User: The target is a STAS domain-containing protein from Flavobacteriaceae.

Target sequence: MALQVKIQNQMLEVLGELTSENTLILKDHLDNFLNEFDNIILNLENVTVLEESSAITMEQMYLEYIQNRKGIQIIGKQNQHIAGVMKQTKTSYILCNDRV

Starting nanobody, numbered sequentially: QVQLQESGGGLVQTGGSLRLSCKASGRTSDIIAVAWSRQAPGKQREFVASIAWEYGFPYYSGSVKGRFTVSRDNAKETVYLQMNDLKPEDSAVYYCAANNGFVSLYSDEGYEYWGRGTQVTVSS

Modelled complex:
């Protein structure tokens, strides 16, 4: 299951479904990117399905990046497709206001 | 809007090296990513490597990681695929592809503009 993205202007936009498998691919990419660059915006506004395990993985990587002083901002507050899962998993707090 | 032309293919012995080039022309300022894919006779096209245009950040399939290097020229508009330690299973037509929007990581899905391909043949 291929991860669909657009990478421009230090923003990584994700399109489609975030499953447990492809979320690990996304995490590996973000780890490698943030080893070479200081900041990235992860944009979830185009995500259509978010699995519960993916929300938990994203929370874990967000906290890890903040702890290690990596500059990550995650946007997606206006995306109704992910709001319920993130509320249920109590991970909505990792989302910030739109930053372009 | 974007035209791509591959070059650098040819015949090489097992263990040898080749460097492929992908020259982009047209509206190249809008390119987000460039990928290399390959197709052997009777097989489906498979992803080889890609590079994020703006940052030069590379992605590789497992089959070529450590042997192939994708890079972008500082003059821009040309992407290279350096292929080292070539094996007979690397024989294929190699295509470059580009897109201005969403692309798949580690896959050639989502690429809109494709070159005509260049043949790479690795002999035993």
């Amino acid at each position: 299951m291929a991860l669909q993205v657009k990478i421009q202007n230090q923003m990584l936009e994700v399109l489609g479904e975030l499953t447990s498998e492809n979320t690990l691919i996304l995490k590996d990419h973000l780890d490698n990117f943030l080893n070479e660059f200081d900041n990235i915006i992860l944009n979830l506004e185009n995500v259509t399905v978010l699995e519960e395990s993916s929300a938990i993985t994203m929370e874990q990587m967000y906290l890890e990046y903040i702890q290690n002083r990596k500059g990550i901002q995650i946007i997606g507050k206006q995306n109704q497709h992910i709001a319920g899962v993130m509320k249920q998993t109590k991970t909505s707090y990792i989302l910030c206001n739109d930053r372009v | 809007q974007v035209q791509l032309q591959e070059s650098g293919g040819g015949l090489v012995q097992t263990g040898g090296s080749l460097r492929l080039s992908c020259k982009a022309s047209g509206r190249t300022s809008d390119i987000i990513a460039v990928a290399w894919s390959r197709q052997a006779p009777g097989k489906q096209r498979e992803f080889v490597a890609s590079i994020a245009w703006e940052y030069g950040f590379p992605y590789y399939s497992g089959s070529v990681k450590g042997r192939f290097t994708v890079s972008r020229d500082n003059a821009k508009e040309t992407v290279y695929l350096q292929m080292n330690d070539l094996k007979p299973e690397d024989s294929a037509v190699y295509y470059c592809a580009a897109n201005n929007g969403f692309v798949s990581l580690y896959s050639d899905e989502g690429y809109e503009y494709w070159g005509r391909g260049t043949q790479v043949t690795v002999s035993s």

Reply: All structures and binding changes discussed here are a model's predictions, not observations.

User: The binder's L105, in CDR3, rests against target L3, V5 and H29 and makes a backbone hydrogen bond with L3. Is the L105S variant a weaker or stronger partner?

Reply: Weaker, the model suggests, so the starting design remains the current lead. No reliable binding pose emerges. Serine keeps the backbone but is probably too small and polar to cover this largely hydrophobic patch.

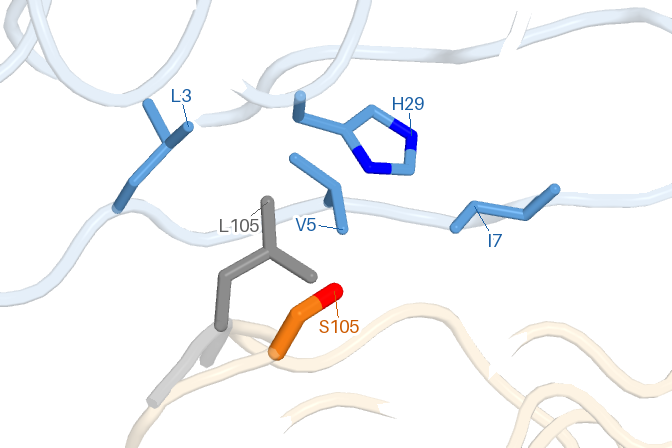
L105S overlaid on the earlier pose near target L3, V5, I7 and H29, with the old side chain gray, the new one orange and target residues blue. Only one of the repeated predictions is pictured each time, with dashes for its possible hydrogen bonds; the text counts only contacts that most of the models share.

User: I32, in CDR1, lies against target K6 and Q8. Is I32T an improvement over the current lead?

Reply: Yes, a predicted improvement, and it is carried forward. Threonine still touches K6, though not Q8 in this structure. A smaller side chain with a hydroxyl may suit these polar neighbors better.

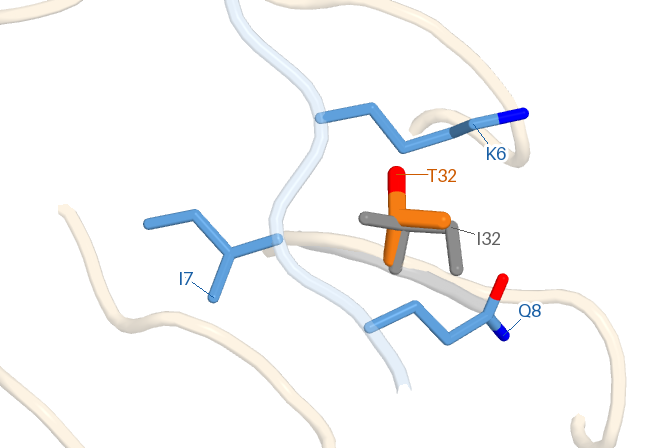
I32T with target K6, I7 and Q8.

User: In the current lead, L105 touches target V5 and H29 and keeps its backbone bond to L3. L105A: keep or toss?

Reply: Toss; predicted binding worsens sharply, and the model cannot place the binder with confidence. Alanine is nonpolar but short, which suggests that the patch needs leucine's reach.

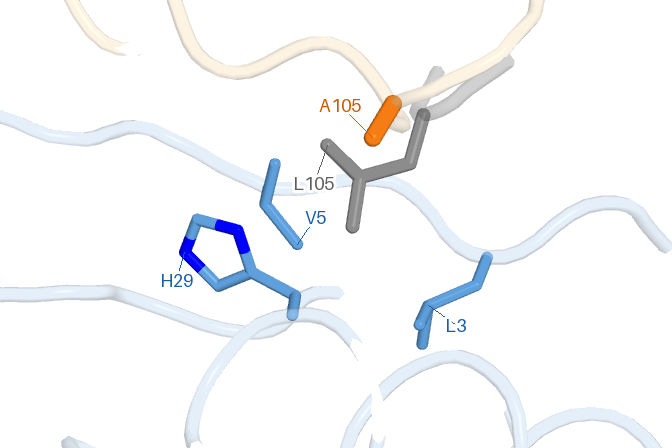
L105A overlaid on the earlier pose, beside target L3, V5 and H29.

User: V103, in CDR3, forms a backbone-to-backbone hydrogen bond with target V5. I'm thinking about V103L. Worth it?

Reply: Probably not; binding is predicted to fall, with no dependable pose. Valine branches close to the backbone and favors an extended shape, so it may support pairing with the target's strand better than leucine does.

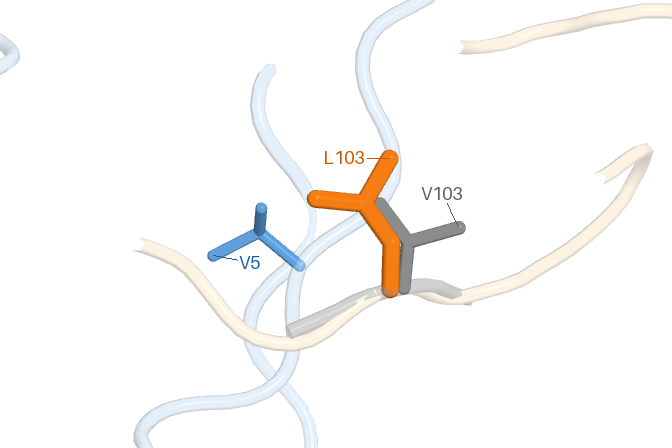
V103L beside target V5.

User: F102, also in CDR3, lies across target Q4, V5, K6, E13 and L15. Which way does F102W shift affinity?

Reply: Downward; predicted affinity drops. Tryptophan keeps those contacts and also reaches target V14 and N46, so lost contact doesn't explain the result. The larger ring may fit less comfortably on these strands.

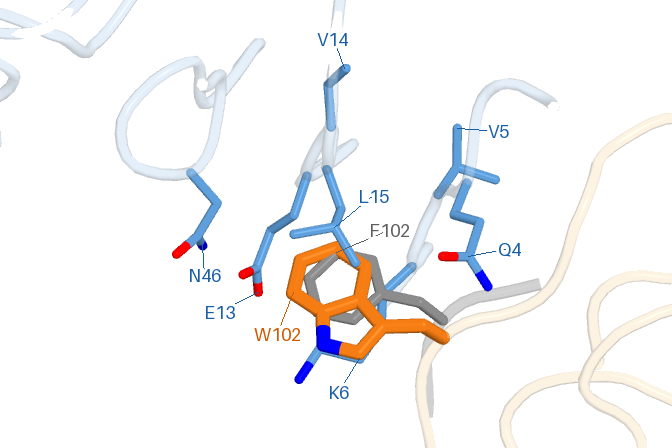
F102W among target Q4, V5, K6, E13, V14, L15 and N46.

User: S104, in CDR3, only grazes target A2, L3 and Q4. Suppose someone swapped in S104M. Would that be an upgrade?

Reply: No, more of a wash in the predictions, so serine stays. Methionine settles against A2 and Q4, but binder Y55 loses target F33 and binder Y106 loses target I25. The gains and losses may cancel.

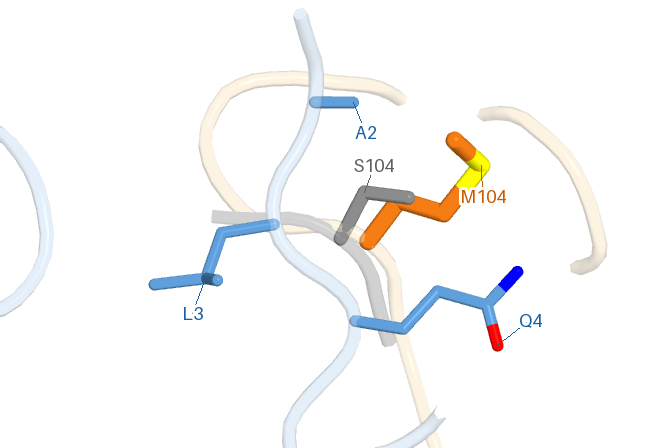
S104M with target A2, L3 and Q4.

User: Y55, in CDR2, contacts target I7, Q10, F33 and F37 and hydrogen-bonds to Q10's backbone. Does Y55R make a weaker or stronger partner?

Reply: Much weaker, by prediction, with no convincing bound arrangement. Tyrosine's ring suits the isoleucine and phenylalanines here, whereas arginine would likely push a charge into that oily cluster.

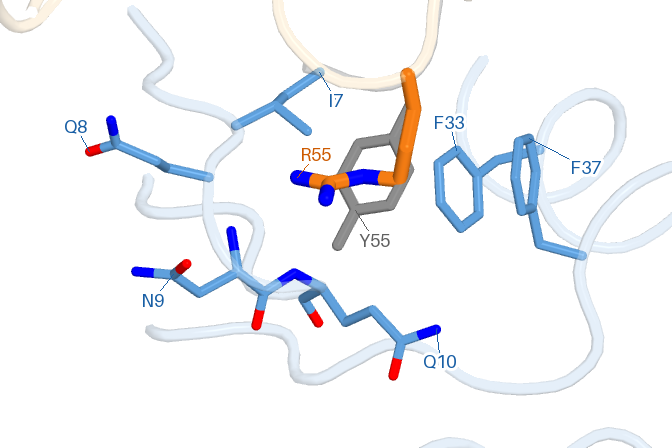
Y55R overlaid on the earlier pose, near target I7, Q8, N9, Q10, F33 and F37.

User: Back to F102, which covers target Q4, V5, K6, E13 and L15. Does F102L improve on the current lead?

Reply: No, it's a large predicted setback, and the pose becomes uncertain. Leucine is hydrophobic but lacks a flat ring. Since tryptophan also loses ground, the site seems to prefer phenylalanine's particular size and shape.

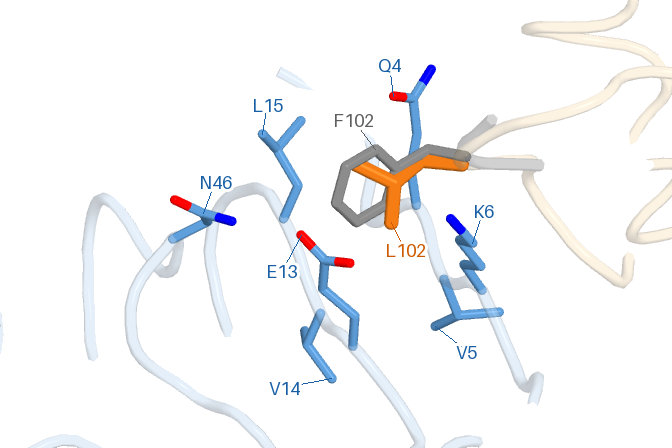
F102L with target Q4, V5, K6, E13, V14, L15 and N46.

User: F57, in CDR2, leans on the target helix at H29, N32, F33 and E36. F57T: keep or toss?

Reply: Toss; computed binding worsens. Threonine merely brushes F33. It is probably too short to span the helix surface that the ring covers.

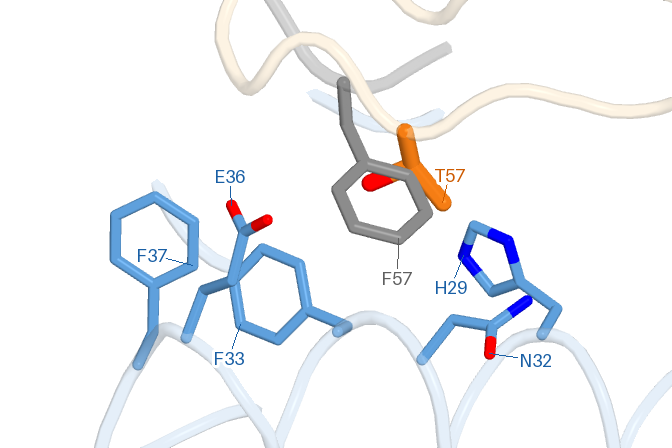
F57T near target H29, N32, F33, E36 and F37.

User: E54, in CDR2, hydrogen-bonds to the backbone of target N9. Is E54R worth making?

Reply: Probably not; a steep fall in binding is predicted, and no trustworthy pose is found. Glutamate can accept a hydrogen bond from a backbone NH. Arginine's longer, positive side chain is a donor and likely cannot take over that role.

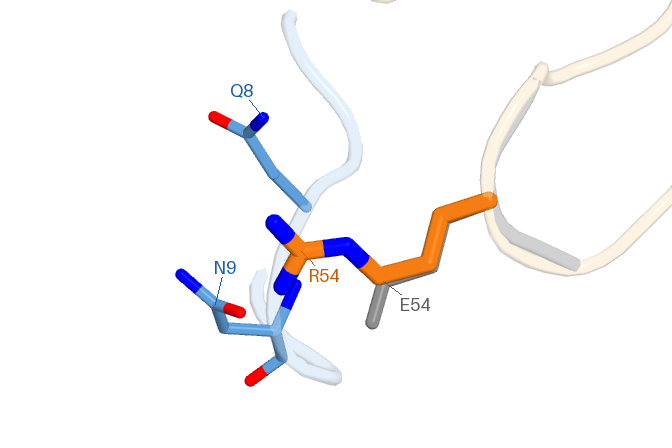
E54R overlaid on the earlier pose, beside target Q8 and N9.

User: L105 sits against target V5 and H29, with its backbone bonded to L3. Predict the direction in which L105E shifts affinity.

Reply: Downward, and steeply, according to the model, which settles on no clear pose. Glutamate might seem a partner for histidine, but burying its charge against V5 is probably costly.

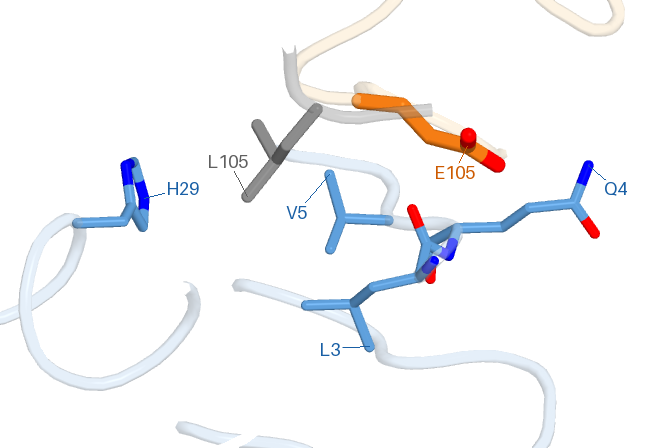
L105E overlaid on the earlier pose, near target L3, Q4, V5 and H29.

User: T28, in CDR1, has no consistent contact with the target. Would swapping in T28I be an upgrade?

Reply: Yes, a predicted upgrade, and it joins I32T in the current lead. Isoleucine makes no lasting contact either. Elsewhere, binder Y106 gains contact with target H29, while binder Y59 loses its hydrogen bond to that histidine. The effect looks indirect, perhaps through the shape of CDR1.

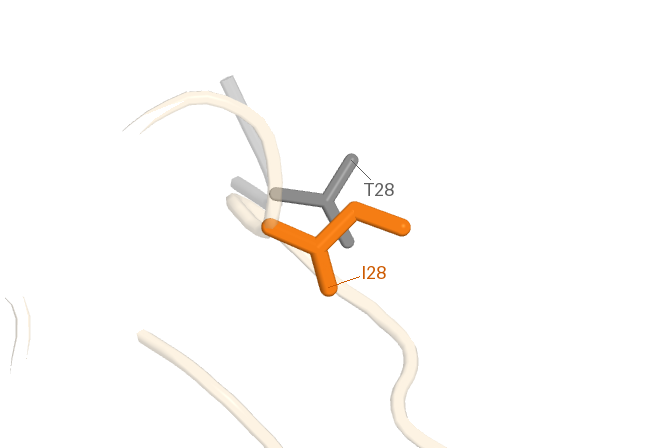
T28I, with no target residue close enough to draw.

User: N100, in CDR3, just skims target K6. Is the N100T variant a weaker or stronger partner?

Reply: Weaker, the prediction says. Threonine has no persistent target contact. Binder Y59 regains its hydrogen bond to target H29 and binder L105 its backbone bond to target L3, while binder Y106 slips off H29. These shifts give no clear explanation; asparagine may help shape CDR3.

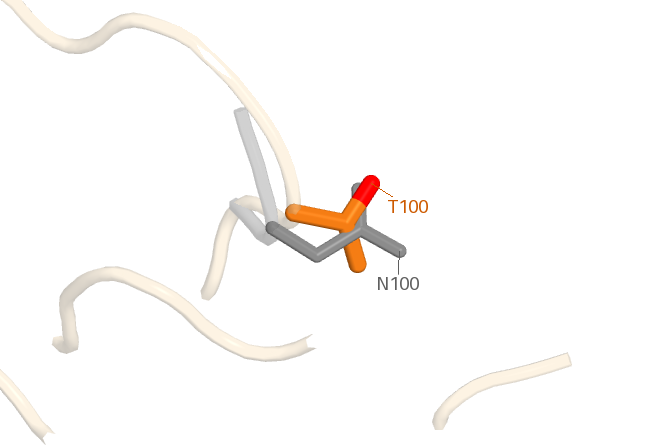
N100T, with no target residue near enough to show.

User: F102 still spans target Q4, V5, K6, E13 and L15. Is F102Q an improvement over the current lead?

Reply: No, the model puts it far behind and gives no reliable pose. Although several neighbors are polar, the ring probably covers the nonpolar stems of their side chains along with L15, a job glutamine does poorly.

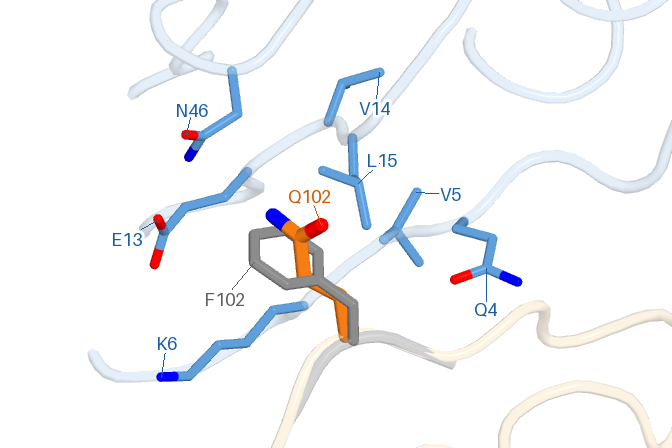
F102Q overlaid on the earlier pose, among target Q4, V5, K6, E13, V14, L15 and N46.

User: In the current lead, T32 touches target K6 and Q8. T32V: keep or toss?

Reply: Toss; predicted binding worsens greatly. Valine touches only K6, and the binder's Y59, L105 and Y106 shift as they do with N100T. Valine is nearly threonine's shape, with a methyl replacing the hydroxyl. That points to the hydroxyl as valuable, though no hydrogen bond from it to the target appears.

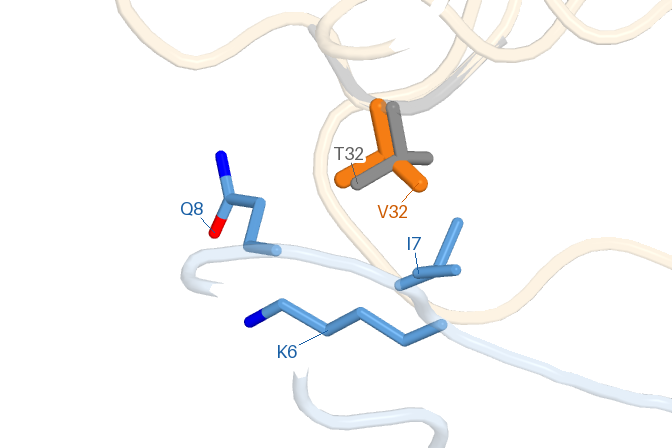
T32V with target K6, I7 and Q8.

User: I'm thinking about F102S, replacing the ring that rests on target Q4, V5, K6, E13 and L15. Worth it?

Reply: Probably not; a large loss of binding is expected, and the binder has no well-defined placement. Serine would leave most of that strand surface uncovered, in keeping with the apparent need for a ring.

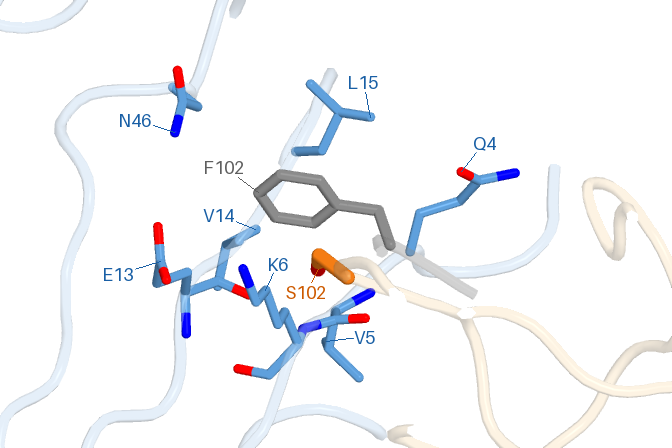
F102S overlaid on the earlier pose, near target Q4, V5, K6, E13, V14, L15 and N46.

User: A52, in CDR2, makes no regular contact with the target. In which direction does A52P move affinity?

Reply: Upward; predicted affinity rises greatly, and the mutation joins the current lead. Proline makes no regular contact itself, but binder T32 gains target I7, and binder E54 now nestles against target Q8 and N9. Binder Y55 gives up its hydrogen bond to target Q10, and binder F57 loses target F33 and F37. Proline restricts the backbone, so it may hold CDR2 in a shape that fits better overall.

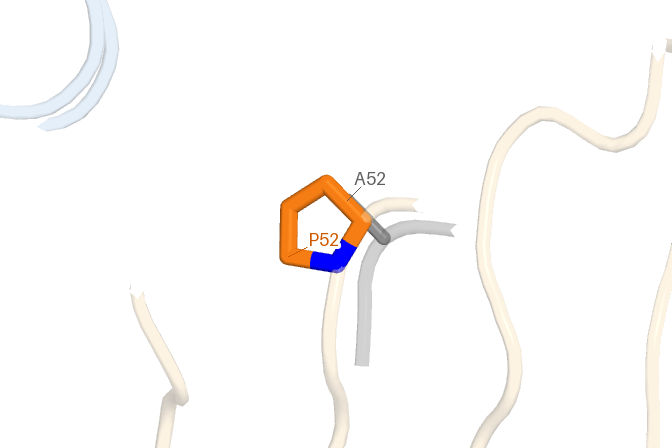
A52P, with no target residue within drawing range.

User: L105 now contacts target V5 and H29. Suppose someone swapped in L105H. An upgrade?

Reply: No, a major downgrade in the model, with no credible pose. Histidine has bulk, but it is flat and polar. As with serine, alanine and glutamate, the likely problem is losing a sizable aliphatic side chain against V5.

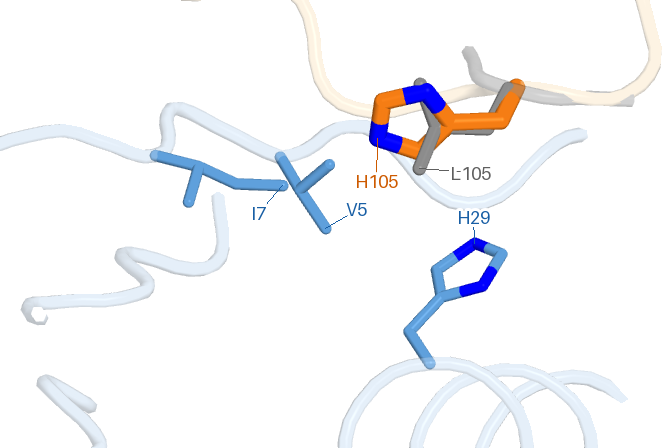
L105H overlaid on the earlier pose, beside target V5, I7 and H29.

User: T32 now lies against target K6 and I7. Is the T32Y variant a weaker or stronger partner?

Reply: Far weaker, it is predicted, and the bound arrangement is left in doubt. Tyrosine has a hydroxyl, but at the end of a large ring that probably crowds the strand. This position seems to need both compactness and polarity.

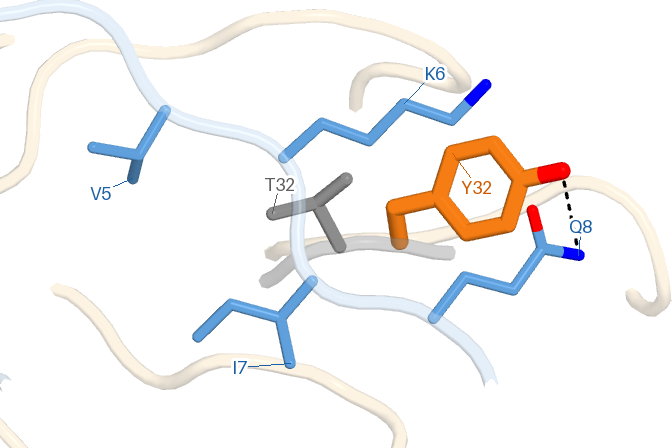
T32Y with target V5, K6, I7 and Q8.

User: Which design is best overall, and what does this target want from a binder?

Reply: The best carries T28I/I32T/A52P. It is predicted to bind far better than the starting design, with a confidently modelled interface.

Final sequence: QVQLQESGGGLVQTGGSLRLSCKASGRISDITAVAWSRQAPGKQREFVASIPWEYGFPYYSGSVKGRFTVSRDNAKETVYLQMNDLKPEDSAVYYCAANNGFVSLYSDEGYEYWGRGTQVTVSS

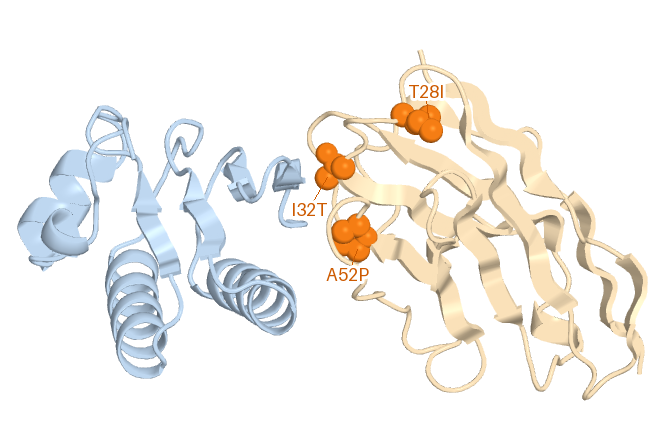
The whole final complex, with the target pale blue, the binder pale orange and the side chains that differ from the start as orange spheres.

The predictions favor a binder that grips both the target's strand from Q4 to Q8 and its helix from I25 to E36. In CDR3, they favor phenylalanine at 102 across the strands, valine at 103 pairing with the backbone of target V5, and leucine at 105 against target V5 and H29. Asparagine is preferred to threonine at 100, where the final model shows a backbone hydrogen bond to target Q8.

In CDR2, they favor glutamate at 54 for bonding to the backbone of target N9 and Q10, tyrosine at 55 against target I7, F33 and F37, and phenylalanine at 57 on the helix. Binder Y59 and Y106 add hydrogen bonds to that helix, though neither is varied here. Position 32 does best with small, polar threonine, while isoleucine at 28 and proline at 52 seem to help indirectly.

The changes to avoid, by these predictions, are arginine at 54 or 55, a shorter or polar side chain at 57 or 105, leucine at 103, valine or a bulky ring at 32, and either enlarging or removing the ring at 102.